Researcher: The target is a STAS/SEC14 domain-containing protein from Tepidibacillus: MEHPIIAYPSENRIEWSYRREDSVMLLLELIEKNLLLLQGKPFVFLVDIRLIRYILPDDKKIIFQLIHQIKSHGLVGLAYLVDFRNYIRMQTLISLNQLPFKEVVFKREDEARKYLNDLITDSLKKCIL

The starting antibody Fv, numbered sequentially along each chain, is: VH: EVQLVESGGGLVQPGGSLRLSCAASEITSDEYADRWVRQAPGKGLEWVSDIDSDGSTDYADSVKGRFSISRDNSKNTMYLQMSDLRAEDTAVYYCARSWVENDQYKDVWGQGTTVTVSS VL: DIQMTQSPASLSASVGDRVTISCQASQDIDDYLNWYQHKPGRAPKLLIFDAVILLTGVPSRFSGSGSGTHFTLTISSLQPEDIATYYCLQHLYDPPTFGGGTKVEIK

Structure prediction before any mutation:
């Protein structure tokens, strides 16, 4: 994957393919650029961690720091896509977060994207009222 | 209920070859990982090889270059091709599969197949 | 390779006793440690994965604890069917490595 952060504006979604070699400064630049493509609208975020077989302390620090930095920019939902051996571990890790929106763990990307699409659709309906 | 059945063990001369098979009784529709673990007579358990959900393989140093793990998804079967067998490869060989189903971690082992390397 | 040292090598206890088995890693493995039960003539059985997570169907008298380099498996009330050899396995670093085992017997 050439770009670790990609926006899908028609679906109000940003996807992040987590890799240890990516610099935090590059990630911050890319997320800011991709947020502009969403034009300030509410969005959902997919964090793909399937390349990481073993979730280590530094991985957690980087992932949750980036999420913390974007949570106030209209983020309404968050999904993680993990290797199956990290499924239960990741469930435990996110239960310790205290975010104002739901976080869900998936093994399959089609299920994760469906969940996020349903969630953003429901969020946009509430804005109209 | 997934069951694993090993086959292909037996008596073989040093330098010989065997192929072990591990057939799963049901298709595992979720991602899974497979492995071989062996126990030599009077010894503990030793990890031998694994094959991950993406097909990536790994081997113990003691078997690297001599053993090859593979998987045939159409037959729901995993294999361990053993070549250049040595006396120290004599063991009971177990296959095992792990996956997550209904938010529960699953780990299933076969009953083992015996490989004896002897002149 | 990561060396896994189990202690004791064997133990004998009465039915109903609390049993504790230790496993020491030669370097920090976070919590990537599994516990297996192996009865003679049977396949090994995973009891606990990632130090503390009990598999479905494993009796609740089994529990795991620890992180870093020191881990324990506890049987809160030993039963006759718990006679087995118990192995720890680290799976953070390649190759995965088993401890030497702890044989548990009834007095």

How does it sit?

Modeller: Every structure and outcome here is computed, not measured. The heavy chain covers target Phe84 and Tyr87 on a helix and forms salt bridges with target Arg85 and Lys107. The light chain meets the target's Tyr54 to Leu56 loop and helical Ile88, while light-chain Asp31, Tyr32 and Asp50 surround target Arg89.

Researcher: What happens with light-chain Tyr32Gly and Leu92Trp?

Modeller: Predicted binding is reduced, so the start remains the working design. Glycine gives up the tyrosine's packing against target Tyr54 and Arg89 and its hydrogen bonds to Arg89 and the Ile55 backbone. The tryptophan reaches target Ile55, Leu56 and Arg89, apparently without compensating.

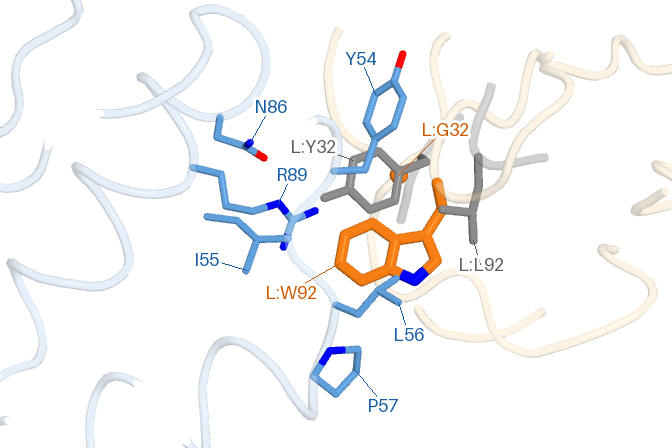
Light-chain Tyr32Gly and Leu92Trp near target Tyr54, Leu56 and Arg89, with old side chains gray, new ones orange and target residues blue. In every panel, a dashed line is a polar contact in that particular model; the text counts only contacts that most of the models share.

Researcher: And heavy-chain Asp52Glu with light-chain Asp30Tyr?

Modeller: This step improves predicted binding, and both mutations are kept. The glutamate preserves the salt bridge to target Arg85. Where the light-chain aspartate only grazed the target, tyrosine rests against Leu56 and Pro57. A ring plausibly suits that nonpolar patch, though either mutation could contribute.

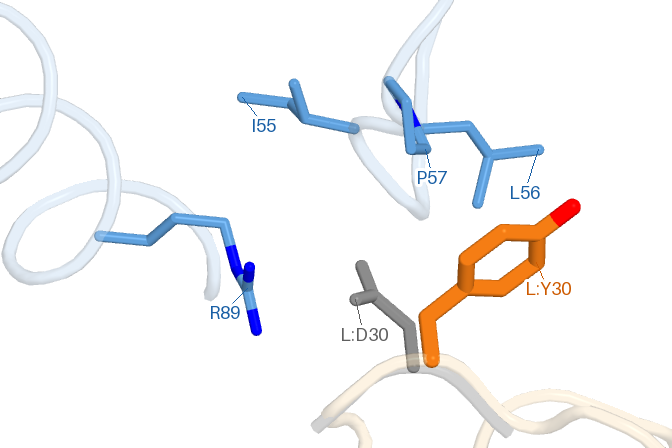
Light-chain Asp30Tyr beside target Leu56 and Pro57.

Researcher: What about heavy-chain Val100Leu with light-chain Tyr30Ala?

Modeller: They reduce predicted binding and are dropped. Leucine still touches target Phe84, Tyr87 and Lys107 but lacks valine's backbone hydrogen bond to Lys107, whose salt bridge with heavy-chain Asp30 also disappears. Alanine abandons target Leu56 and Pro57. Losses on either chain could explain it.

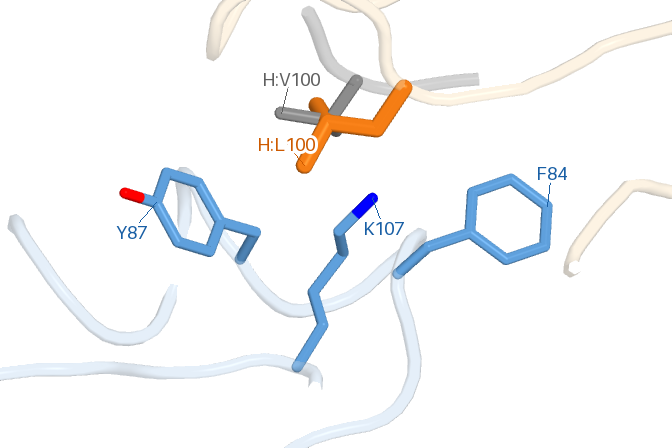
Heavy-chain Val100Leu among target Phe84, Tyr87 and Lys107.

Researcher: How do heavy-chain Ser98Asp and light-chain His91Leu fare?

Modeller: Predicted binding is improved, and both join the working design. Aspartate lies against target Phe84, which serine hardly reached. Leucine trades histidine's backbone hydrogen bond to target Tyr54 for packing against that residue. Closer fit around these two aromatics may be the benefit.

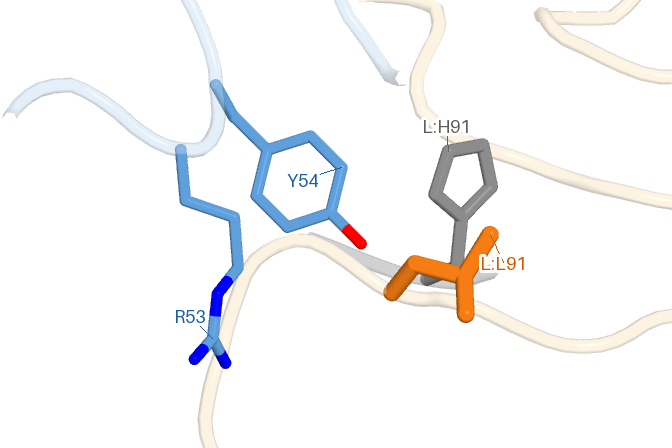
Light-chain His91Leu beside target Arg53 and Tyr54.

Researcher: And heavy-chain Tyr105Ile with light-chain Tyr32Asn?

Modeller: Predicted binding is greatly reduced, so neither stays. No reliable pose emerges, leaving the new contacts unknown. The heavy-chain tyrosine had touched target Phe84, while the light-chain one tied together target Tyr54, Ile55 and Arg89. Asparagine is probably too short for that role.

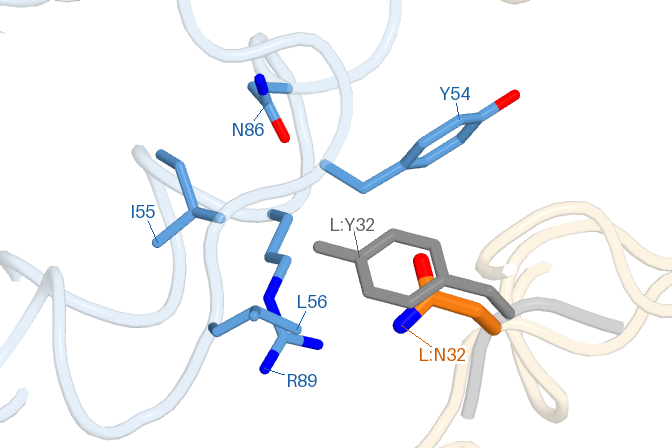
Light-chain Tyr32Asn with target Tyr54, Ile55 and Arg89.

Researcher: What do heavy-chain Val100Tyr and light-chain Asp31Arg do?

Modeller: They reduce predicted binding and are discarded. The bulky tyrosine keeps target Phe84 but shifts from Tyr87 and Lys107 to Arg85 and Ile88, losing the backbone hydrogen bond. Heavy-chain Asp103 also lets go of target Tyr87. Arginine removes a salt bridge to target Arg89 and may be repelled by it.

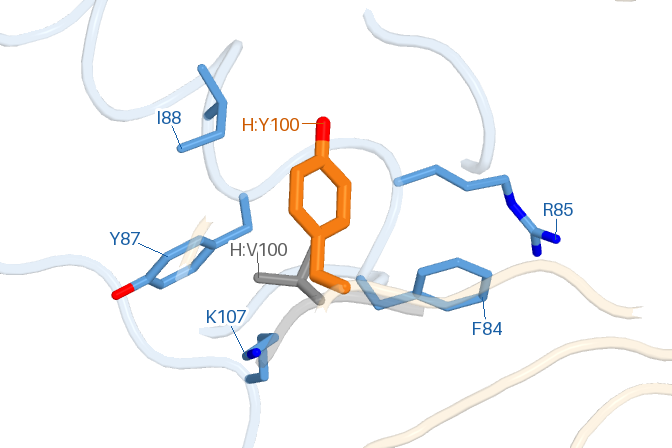
Heavy-chain Val100Tyr among target Phe84, Arg85, Tyr87, Ile88 and Lys107.

Researcher: And heavy-chain Tyr32Gly with Val100Pro?

Modeller: A large reduction in predicted binding rules the pair out. Proline, which has no backbone amide hydrogen, loses the hydrogen bond to target Lys107 and the contact with Tyr87. Heavy-chain Asp30 loses its salt bridge too. Glycine, like the tyrosine, only skims target Phe84, but might loosen its own loop.

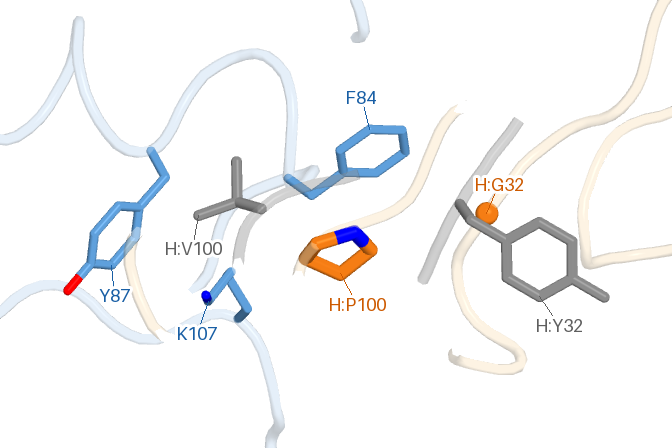
Heavy-chain Tyr32Gly and Val100Pro near target Phe84, Tyr87 and Lys107.

Researcher: What about heavy-chain Asp98Thr and Asp103Glu?

Modeller: Predicted binding is essentially unchanged, and the working design stands. Threonine meets target Phe84 as aspartate did. Glutamate stays against target Tyr87 without the earlier hydrogen bond, suggesting that bond is dispensable.

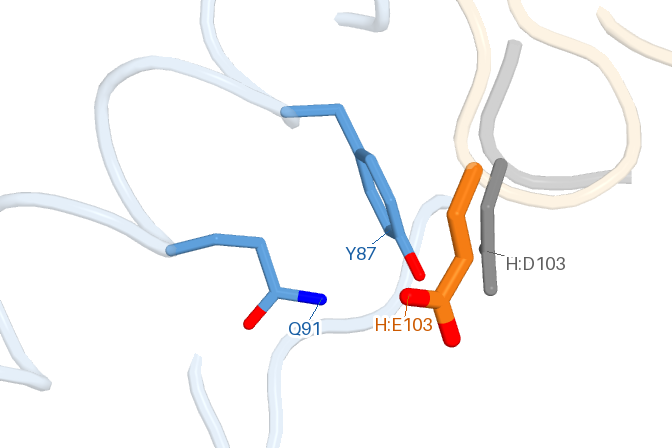
Heavy-chain Asp103Glu beside target Tyr87 and Gln91.

Researcher: And heavy-chain Tyr32Phe with Tyr105Phe?

Modeller: This step leaves predicted binding about level and is not kept. Heavy-chain position 32 remains marginal, while 105 eases from packing against target Phe84 to brushing Phe84 and Ile88. Neither hydroxyl appears important.

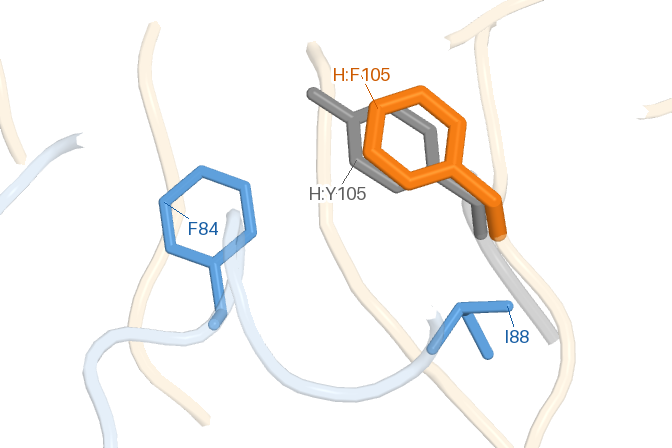
Heavy-chain Tyr105Phe near target Phe84 and Ile88.

Researcher: How do heavy-chain Glu31Val and Ala33Glu fare?

Modeller: There is no real change in predicted binding, so neither carries forward. Valine makes fuller contact with target Phe84, and the new glutamate keeps alanine's Phe84 contact while adding a salt bridge to target Arg85. The contacts don't explain why this brings no gain.

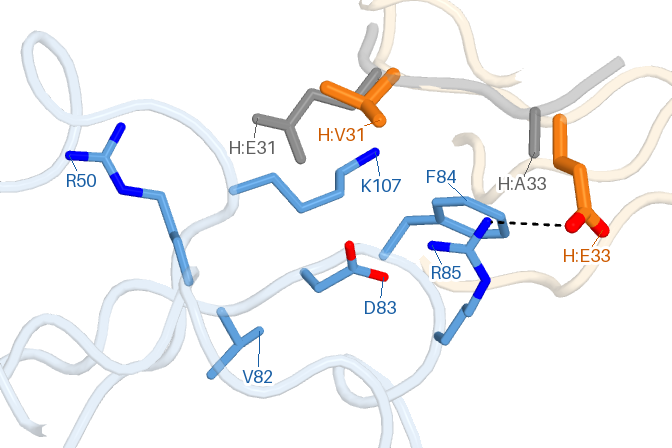
Heavy-chain Glu31Val and Ala33Glu near target Asp83, Phe84 and Arg85.

Researcher: What happens with light-chain Leu91Trp and Leu92Trp?

Modeller: Predicted binding is sharply reduced, and the leucines stay. Both touch target Tyr54, and the second also reaches Leu56. With tryptophans there is no trustworthy pose to inspect, but two large rings may overcrowd this loop.

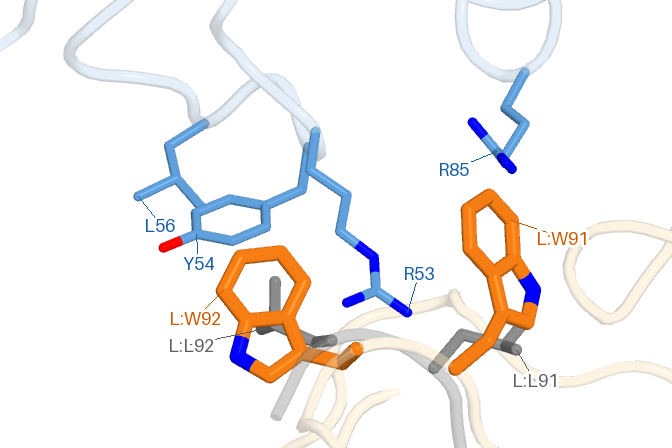
Light-chain Leu91Trp and Leu92Trp with target Arg53, Tyr54 and Leu56.

Researcher: And heavy-chain Asp30Glu with light-chain Leu91Ile?

Modeller: Predicted binding holds roughly steady, so the pair is set aside. The longer acid still pairs with target Lys107, and isoleucine takes over leucine's packing against target Tyr54. Heavy-chain Tyr105 slips off target Phe84 at no evident cost.

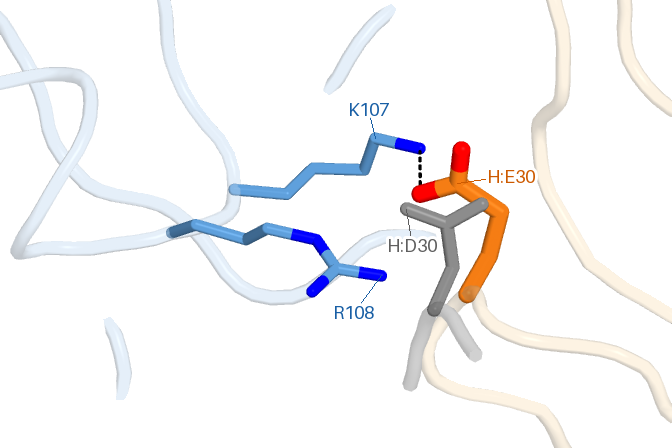
Heavy-chain Asp30Glu beside target Lys107 and Arg108.

Researcher: What about heavy-chain Ala33Met and Glu52Gln?

Modeller: They leave predicted binding about the same and are not adopted. Methionine touches target Phe84, as alanine did. In the working design, the glutamate bridges target Arg53 and Arg85 but sits near negatively charged Asp83, whereas glutamine simply hydrogen-bonds to Arg85. Lost attraction and relieved repulsion may cancel.

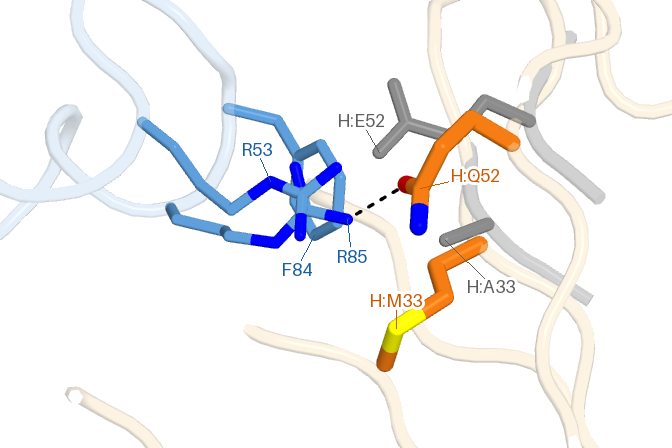
Heavy-chain Ala33Met and Glu52Gln near target Arg53, Phe84 and Arg85.

Researcher: And heavy-chain Asp30Glu with light-chain Ile53Phe?

Modeller: Predicted binding improves, and both are kept. The salt bridge to target Lys107 persists. Isoleucine scarcely reached target Ile88, whereas phenylalanine lies across Ile88, Arg89 and Thr92. That coverage of the helix is the likelier cause, since the heavy-chain mutation also appeared in a neutral step, though neither is tested alone.

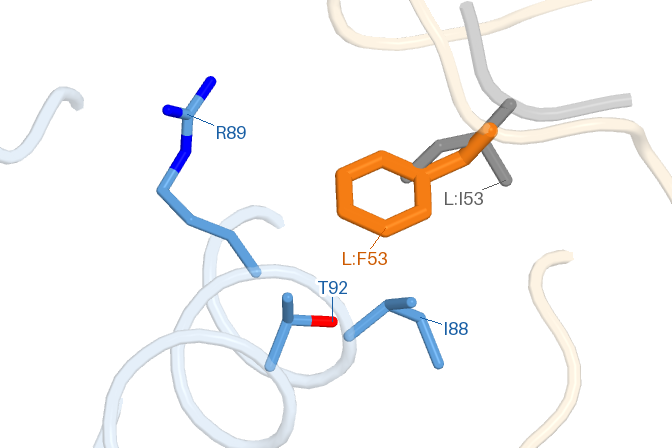
Light-chain Ile53Phe beside target Ile88, Arg89 and Thr92.

Researcher: Which design is best overall?

Modeller: The one carrying heavy-chain Asp30Glu, Asp52Glu and Ser98Asp with light-chain Asp30Tyr, Ile53Phe and His91Leu. Its predicted binding is greatly improved over the start, and its interface is confidently modelled. Its sequence is: VH: EVQLVESGGGLVQPGGSLRLSCAASEITSEEYADRWVRQAPGKGLEWVSDIESDGSTDYADSVKGRFSISRDNSKNTMYLQMSDLRAEDTAVYYCARDWVENDQYKDVWGQGTTVTVSS VL: DIQMTQSPASLSASVGDRVTISCQASQDIYDYLNWYQHKPGRAPKLLIFDAVFLLTGVPSRFSGSGSGTHFTLTISSLQPEDIATYYCLQLLYDPPTFGGGTKVEIK

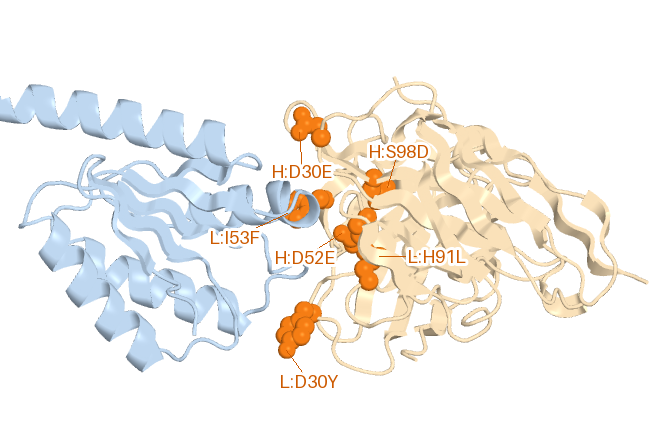
The final complex, with the target pale blue, the binder pale orange and side chains that differ from the start as orange spheres.

Researcher: So what does this target want from a binder?

Modeller: The mutations come in pairs, so individual roles are inferred. The predictions favor a core of light-chain Tyr32, packing and hydrogen-bonding between the target's Tyr54 loop and Arg89, and compact heavy-chain Val100 against target Phe84, Tyr87 and Lys107. Around it, they favor aromatics at light-chain 30 and 53, covering target Leu56, Pro57 and Ile88, and leucine-sized side chains at light-chain 91 and 92 against target Tyr54. Aspartate or threonine at heavy-chain 98 suits target Phe84.

Acids at light-chain 31 and 50 complement target Arg89, and one at heavy-chain 30 complements target Lys107. Heavy-chain 52 appears to accept glutamate or glutamine facing target Arg85. The predictions argue against shrinking light-chain Tyr32, putting leucine, tyrosine or proline at heavy-chain 100, placing paired tryptophans at light-chain 91 and 92, or setting a positive charge opposite target Arg89.